The target was a predicted 3-hydroxylacyl-ACP dehydratase from *Desulfovibrio litoralis*, a HotDog-fold domain, and the binder was a 66-residue miniprotein.

Target sequence: MITLPVQAVQVLPHRNSMCCIDTLVACDENSATALVCLNDDFIFIEGKHLNPAAYIELAAQTAGAMMGFLAQAQGRSPLEGFLVGVQNFTIHHIASVNDILTIKVLINSVFEQITVLEFQIYKDNILCAEGNIKVYLPNTSQ
Starting binder sequence: MSEELKEKYKKLLKKLLEKEFEEILENGEMESGYALTPAKDGKEIKTKIYENGKIREVSEEEVLKQ

Modelled complex:
């Protein structure tokens, strides 16, 4: 049984992929929290600032890490997932190189193979972005 | 993943996310999606799109021409 905190690459379904988050630090059946340091080599740093489209990918990968962690904890097969929807996306603050971001996701609803999650992304106590994402898990048999 | 493959992954991911971001800015939401997966041989990136409830594989050239 794996425990928290865990490196996100160990629970994400993207084998040898470009994992954009560092650590899954909290996870239960309904929510998860991840961390990332936006170092100079971070894929979405442009000049000194984060490309704000990255907030969407950070939320999606945190949801993926959550689902991967829960699947591993329950002995279930890893699942390929797709980000298939974003709603209510609001950017309040553009993060900068060397910022440490906290990504929080919370399951709002599940319908068939679609899971809808709320997300918030913080730099310290500053809310940088929030919204809702939909994740499609085509091989789910729940 | 090799440095060359990492750079290809970055280009593809940026292109796909920026397109989805523009869709969100224009329409308030996004209803199509993409997934990028390194191939098992570790030498290319498999790109899949989700549209209208279906998943299809697309070439890197198709993605980068957008």
């Amino acid at each position: 049984m794996i425990t928290l905190p865990v490196q996100a690459v160990q629970v994400l379904p993207h084998r040898n992929s470009m994992c954009c988050i560092d650590t899954l630090v909290a996870c239960d059946e309904n929510s998860a929290t991840a961390l990332v340091c936006l170092n100079d080599d971070f894929i979405f740093i442009e000049g000194k600032h984060l490309n704000p489209a990255a907030y969407i990918e950070l939320a999606a990968q945190t949801a993926g890490a959550m689902m991967g962690f829960l699947a591993q904890a329950q002995g279930r097969s890893p699942l390929e997932g797709f980000l298939v929807g974003v709603q209510n996306f609001t950017i309040h603050h553009i993060a900068s190189v060397n910022d440490i971001l906290t990504i929080k996701v919370l399951i709002n609803s599940v319908f068939e193979q679609i899971t809808v999650l709320e997300f918030q992304i913080y730099k310290d106590n500053i809310l940088c972005a929030e919204g809702n994402i939909k994740v499609y898990l085509p091989n789910t048999s729940q | 993943m090799s440095e060359e493959l990492k750079e290809k992954y970055k280009k593809l991911l940026k292109k796909l996310l920026e397109k989805e971001f523009e869709e969100i800015l224009e329409n308030g939401e996004m209803e199509s999606g993409y997934a990028l997966t390194p191939a098992k041989d570790g030498k290319e990136i498999k790109t899949k799109i989700y549209e209208n409830g279906k998943i299809r594989e697309v070439s890197e050239e198709e993605v980068l021409k957008q």

The starting design laid its first helix across a largely greasy part of the target. Binder residues L13, L17, F21 and I24 met target residues I43, F44, A53, I56 and F89, while Y9 sat nearer the target's M18 loop. Beyond the helix, a loop carrying M30 ran beside the target strand around V86, and the binder's own strands brought Y34, A35, K48, Y50 and I55 towards F82, V84, E80 and Y136. The structures were computed, and every effect reported below rests on a model's score of the predicted interface, not on a laboratory measurement. Each candidate was built on the incumbent, meaning the best design so far, and was compared with it.

## Candidate 1: F21Y

F21 lay in the middle of the first helix, where its ring packed against the target's P52, A53, F89 and I91. The substitution kept the ring and added a hydroxyl group. If F21Y was made, the binder was predicted to bind the target equally well, so the starting design remained the incumbent. Y21 touched the same four residues. The shared aromatic ring probably accounts for the similar result.

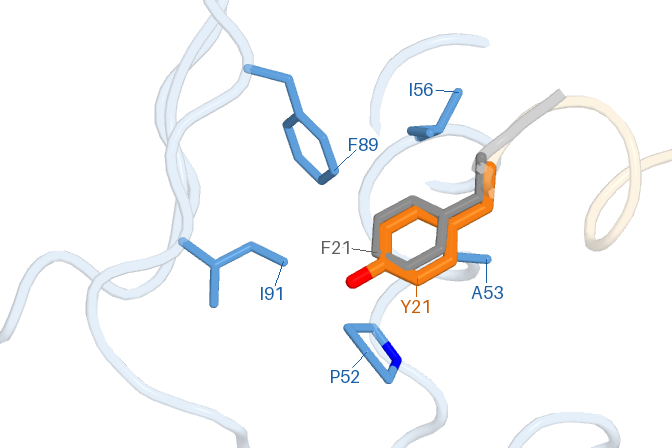
F21Y, with the old side chain in gray, the new one in orange and target residues including P52, A53, F89 and I91 in blue. The close-ups each come from a single predicted structure, whose polar contacts are dashed; the discussion ignores those that don't recur across predictions.

## Candidate 2: L13I, G28L and I55K

Three substitutions were made together. L13, on the first helix, packed on the target's I43 and F44. G28, in the following loop, lightly met V86, Q87 and N88. I55, on the third strand, packed on F82 and Y136. As a result of the three changes, predicted affinity decreased, and the incumbent stayed. The new side chains could not be placed reliably, so their contacts cannot be read. One plausible cost was the charge that I55K put beside two aromatic residues, but the trial does not separate the three.

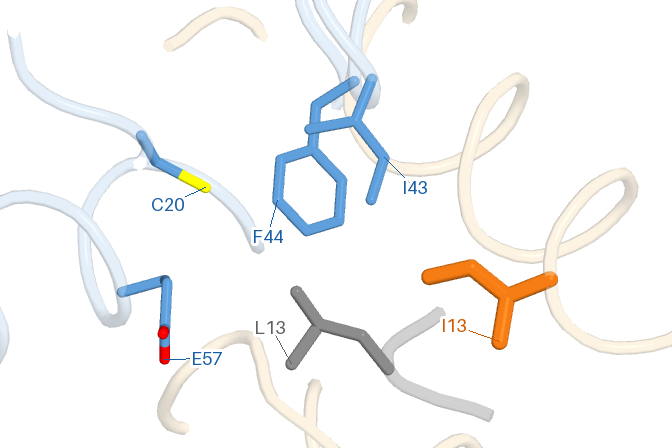
L13I laid onto the earlier design's pose, near target residues C20, I43, F44 and E57.

## Candidate 3: M30S

M30 sat in the loop after the helix. Its side chain packed on the target's L83, G85 and V86, and its backbone hydrogen-bonded with the backbone of V86. The substitution exchanged a long, greasy side chain for a small polar one. Predicted binding change for M30S: a large increase. The change was carried forward in a new incumbent. S30 kept the backbone hydrogen bond but lost the side-chain packing. Elsewhere, K14 exchanged its salt bridge with E46 for a hydrogen bond to the backbone of I43. The inference is that a compact residue suited this spot better than a bulky one, even with less contact.

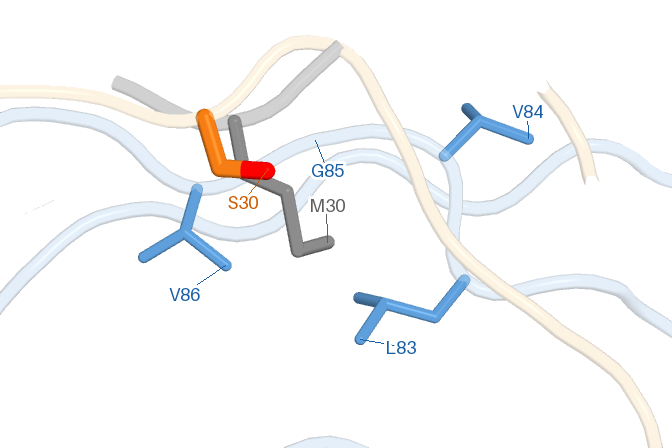
M30S beside target residues L83, V84, G85 and V86.

## Candidate 4: Y34L

Y34, on the binder's first strand, did several jobs: it hydrogen-bonded to the target's E57, packed on L83, and paired backbone to backbone with L83. Leucine is greasy too, but has neither ring nor hydroxyl. If Y34L was made, the binder was predicted to bind the target much worse, and the incumbent was kept. The new residue had no dependable placement, so its contacts are unknown. Leucine's inability to hydrogen-bond to E57 through its side chain is a likely part of the loss.

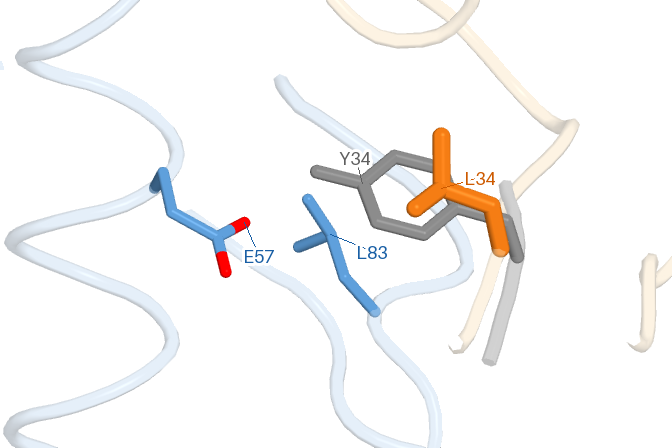
Y34L near target residues E57 and L83.

## Candidate 5: F21Y, E31D and T37R

F21Y returned, now joined by two others. F21 still packed on P52, A53, F89 and I91. E31, in the loop after the helix, grazed the target's V84 and G85, and T37, on the first strand, grazed H14 and E80. As a result of the three substitutions, predicted affinity increased, and all three joined M30S in the new incumbent. Y21 kept its old contacts, D31 also came lightly near Q87 and K134, and R37 stayed near E80. Opposite charges at R37 and E80 may have helped, but the gain belongs to the set, not to any one member.

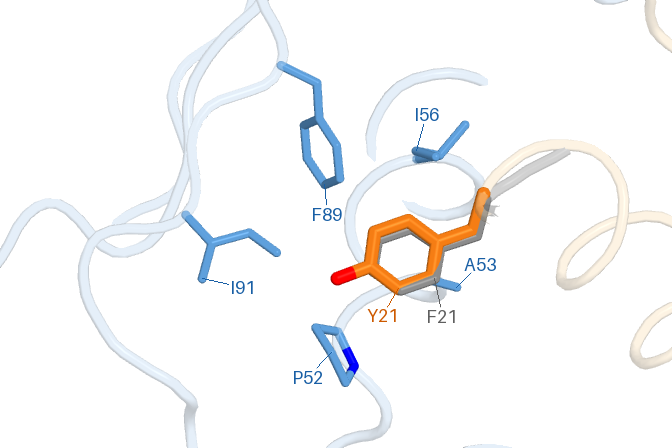
F21Y against target residues P52, A53, I56, F89 and I91.

## Candidate 6: S32G, P38A and K48Y

S32 was a loop residue lightly touching the target's L83, V84 and G85. P38, on the first strand, had no steady contact. K48, on the second strand, formed a salt bridge with E80 and packed on F82. Predicted binding change for S32G, P38A and K48Y together: a large decrease. The incumbent stayed. None of the new residues could be placed with confidence. Tyrosine cannot replace lysine's positive charge opposite E80, which may have contributed, though the three effects remain tangled.

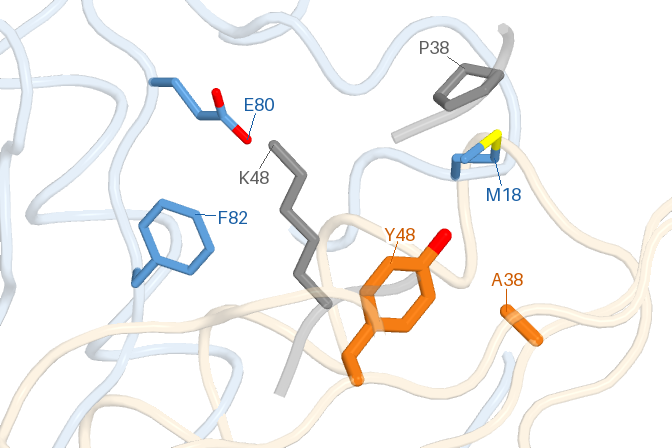
K48Y and P38A laid onto the earlier design's pose, near target residues M18, E80 and F82.

## Candidate 7: L13W

In the incumbent, L13 packed on the target's F44 and E57. Here it alone was changed, to the much larger tryptophan. If L13W was made, the binder was predicted to bind the target worse, so leucine was retained. Yet W13 touched more of the target: M18, C20, I43, F44 and E57, with a hydrogen bond to E57. Meanwhile, Y34 lost its packing on L83. Perhaps the bulky ring fitted only at a cost to the surrounding interface; the added contacts themselves do not explain the drop.

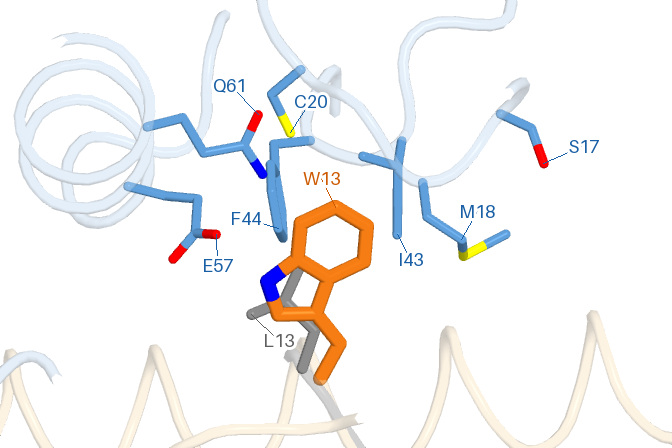
L13W among target residues M18, C20, I43, F44 and E57.

## Candidate 8: Y34L

This substitution was tried again, now on the incumbent carrying S30, Y21, D31 and R37. Y34 still hydrogen-bonded to E57, packed on L83 and paired with its backbone. As a result of Y34L, predicted affinity decreased greatly, and the incumbent stood. This time the new residue could be placed. L34 kept the backbone pairing but lost both the hydrogen bond to E57 and the packing on L83, and the binder's E20 lost its packing on L83 and V86. The tyrosine side chain therefore appeared to matter beyond the strand pairing.

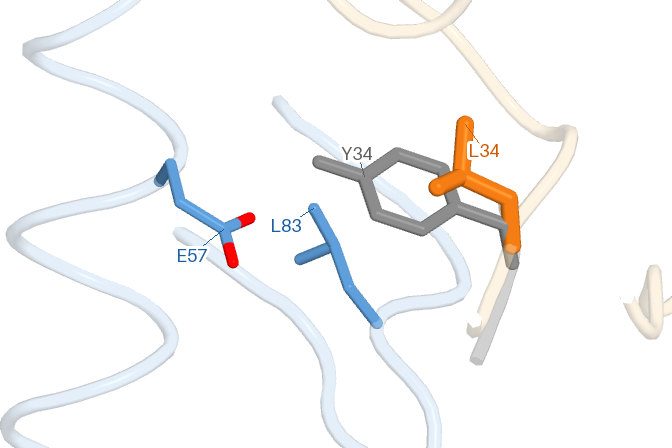
Y34L near target residues E57 and L83, in the later design.

## Candidate 9: S32A

S32 grazed the target's L83, V84 and G85 from the loop before the first strand. Alanine is similar in size but lacks the hydroxyl. Predicted binding change for S32A: a decrease. Serine was kept. A32 made the same light contacts, while E20 lost its packing on L83 and E18 gained a hydrogen bond to N51. Loss of serine's polarity is a possible cause, but the contacts do not settle the matter.

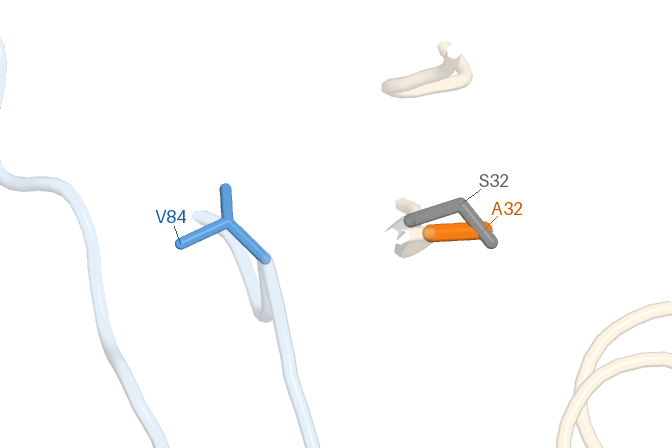
S32A beside target residue V84.

## Candidate 10: E18M

E18, on the first helix, sat close to the target's E46, a pairing of like charges. Methionine removed the binder's charge there. If E18M was made, the binder was predicted to bind the target equally well, and the incumbent kept its glutamate. M18 of the binder only grazed the target's N51 and A53. Any relief from removing the like charge was probably small, or offset by something the contacts do not show.

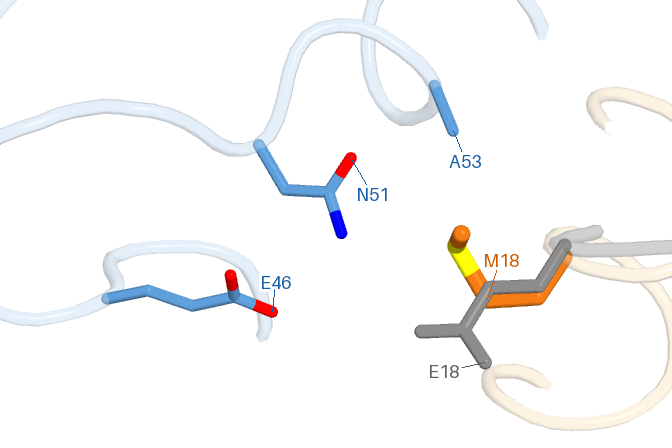
E18M near target residues E46, N51 and A53.

## Candidate 11: K10H, L13V and I55V

On the first helix, K10 packed on the target's I43 and L13 on F44 and E57. On the third strand, I55 packed on F82 and Y136. As a result of these three substitutions, predicted affinity decreased greatly, leaving the incumbent in place. H10 packed on M18 and I43, V13 touched only M18, and V55 kept F82 but lost Y136. Both valines are smaller than the residues they replaced, so lost greasy contact is a reasonable suspicion, though no single change can be blamed.

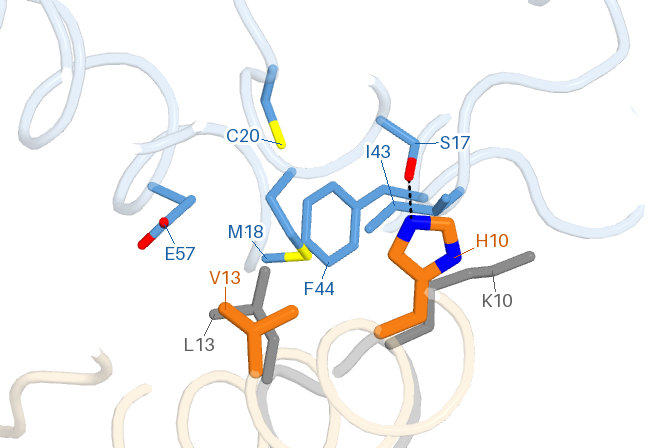
L13V and K10H near target residues M18, I43, F44 and E57.

## Candidate 12: Y21F, S30M and R37T

These substitutions restored three residues of the starting design. Y21 packed on P52, A53, F89 and I91; S30 held its backbone hydrogen bond with V86; R37 lightly met E80. Predicted binding change for the trio: a large decrease. The incumbent was unchanged. F21 kept its contacts and M30 regained its packing on L83, G85 and V86, while E20 and Y34 lost theirs on L83. The result fits the earlier gain from M30S, and again suggests that bulk at position 30 was unhelpful, but the three effects were not separated.

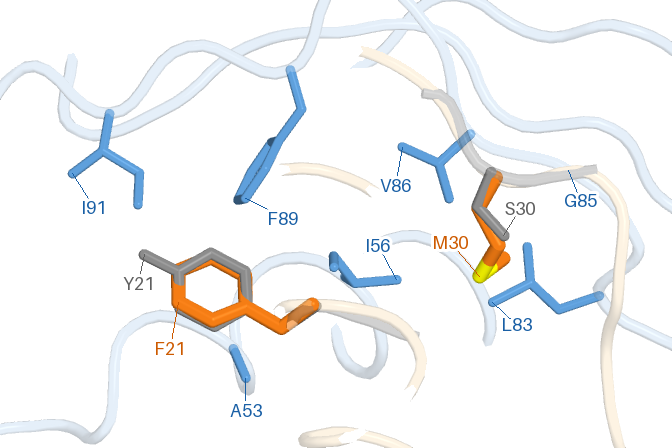
Y21F and S30M near target residues A53, L83, G85, V86 and F89.

## Candidate 13: E29R, D31P and R37H

Two loop residues and one strand residue changed. E29 packed on the target's Q87; D31 grazed V84, G85, Q87 and K134; R37 grazed E80. If all three were made, the binder was predicted to bind the target much worse, and the incumbent held. R29 still packed on Q87, and H37 gained packing on H14 and E80 plus a hydrogen bond to E80. P31 touched only V84. Losing D31's negative charge near K134 may have hurt, but the set hides each share.

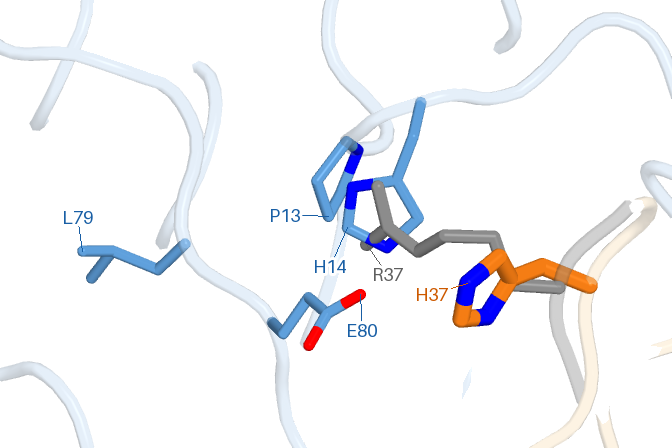
R37H near target residues H14 and E80.

## Candidate 14: Y9W

Y9, near the start of the first helix, packed on the target's M18. Tryptophan offered a larger aromatic surface. As a result of Y9W, predicted affinity held, and tyrosine stayed in the incumbent. W9 also packed on M18. One aromatic ring apparently served about as well as the other.

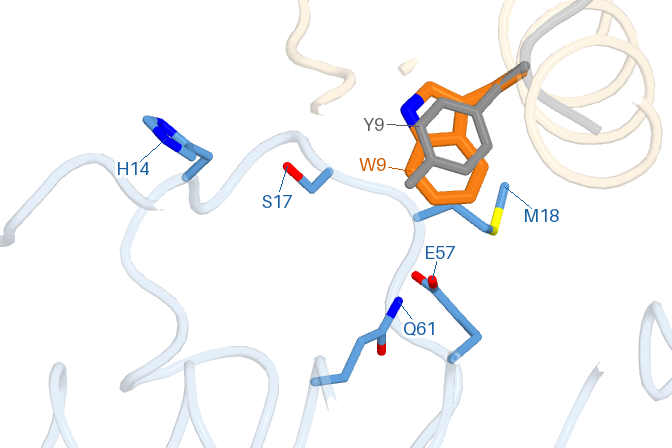
Y9W near target residues H14, S17 and M18.

## Candidate 15: E20K

E20, on the first helix, packed on the target's L83 and V86. Lysine reversed its charge. Predicted binding change for E20K: a large decrease. Glutamate was retained. K20 kept L83 but lost V86, while hydrogen bonds appeared from E18 to N51 and from E29 to Q87. The reversed charge is the likeliest cause, although no charged partner on the target was seen to explain it.

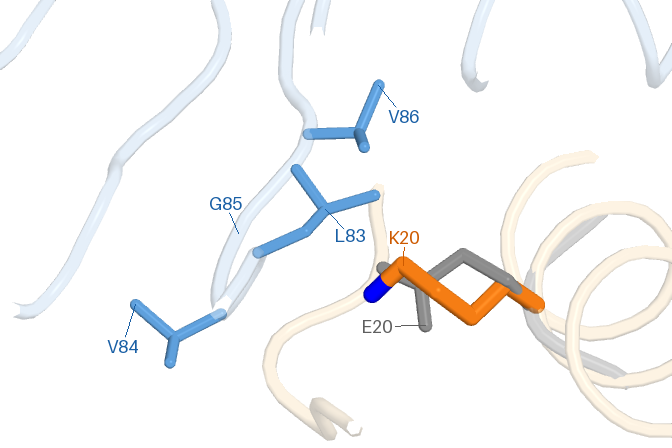
E20K near target residues L83, V84, G85 and V86.

## Candidate 16: L13R, Y21F and P38E

L13 packed on the target's F44 and E57, Y21 on P52, A53, F89 and I91, and P38 on nothing steady. If these substitutions were made together, the binder was predicted to bind the target much worse, so none was adopted. R13 formed a salt bridge with E57 and a hydrogen bond to the backbone of M18, E38 packed on R15, and F21 kept its contacts. A charged residue beside greasy F44 may have cost more than its new polar contacts returned, though the changes were not tested apart.

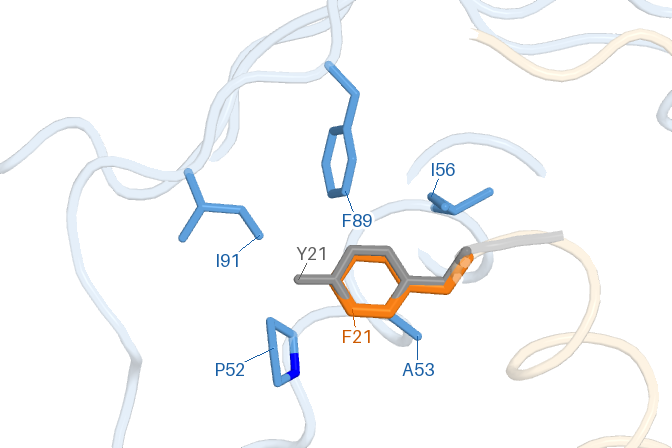
Y21F against target residues P52, A53, I56, F89 and I91.

## Candidate 17: Y9L

Y9 still packed on the target's M18. Leucine kept the greasy character but removed the ring and hydroxyl. As a result of Y9L, predicted affinity decreased, and the incumbent kept its tyrosine. L9 also packed on M18, so the listed contact does not reveal the difference. Since tryptophan had been tolerated here, the missing aromatic ring is the likelier reason.

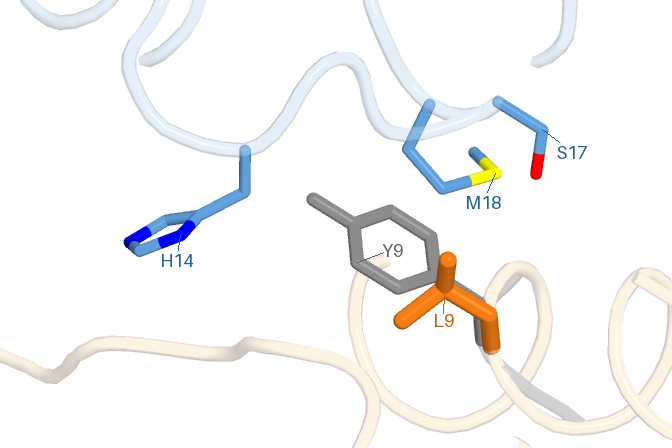
Y9L near target residues H14, S17 and M18.

## Candidate 18: P38Y

P38, on the first strand, had no steady contact with the target. Tyrosine brought a large aromatic side chain to the same place. Predicted binding change for P38Y: an increase. It was carried forward. Y38 packed on N16, and its backbone hydrogen-bonded to N16, including to that residue's backbone. Y9 also gained a hydrogen bond to the backbone of M18, while L13 lost its packing on E57. Filling an idle edge position with a side chain able to reach N16 probably helped.

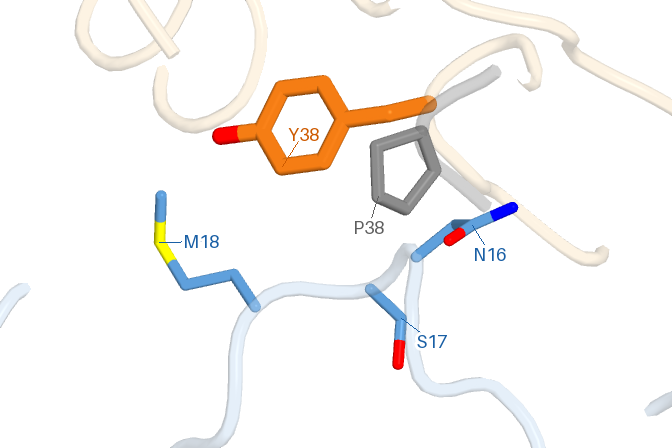
P38Y near target residues N16, S17 and M18.

## The final design

The last incumbent was the best overall, and was predicted to bind much better than the starting design. It carried F21Y, M30S, E31D, T37R and P38Y. In its predicted structure, R37 also formed a salt bridge with E80.

Final binder sequence: MSEELKEKYKKLLKKLLEKEYEEILENGESDSGYALRYAKDGKEIKTKIYENGKIREVSEEEVLKQ

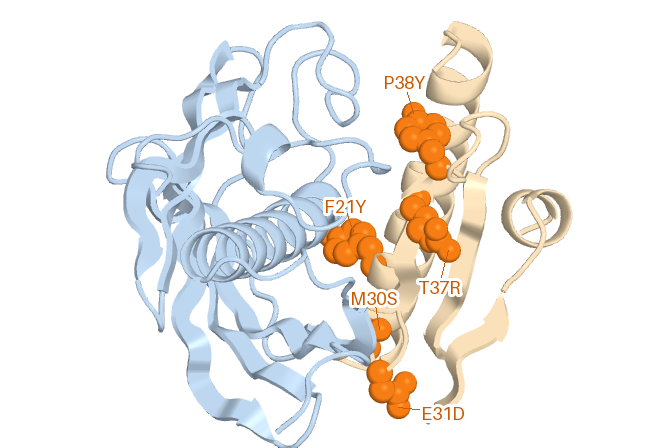
The whole final complex, with the target in pale blue, the binder in pale orange and the side chains that differ from the start as orange spheres.

## What this target wants from a binder

The predictions favored a greasy, aromatic-rich helix against the target's F44, A53, I56 and F89. Position 21 accepted phenylalanine or tyrosine, and position 9 favored an aromatic ring. Leucine remained the best choice seen at 13: tryptophan alone was worse, while isoleucine, valine and arginine appeared only in losing sets. At 20, glutamate was strongly favored over lysine; at 18, methionine offered no gain.

Beside the target's L83 to V86 strand, the predictions favored a small residue at 30 and serine over alanine at 32. Tyrosine at 34 was the clearest requirement, since leucine failed badly in two different backgrounds. Tyrosine at 38 was favored for reaching N16. Arginine at 37 and lysine at 48 sensibly face acidic E80, but their separate worth was never isolated, nor was that of aspartate at 31 or isoleucine at 55.

The predictions advise against bulk at 30, charge reversal at 20 and loss of the tyrosine at 34. They also warn against counting contacts alone: L13W gained several and was still predicted to bind worse.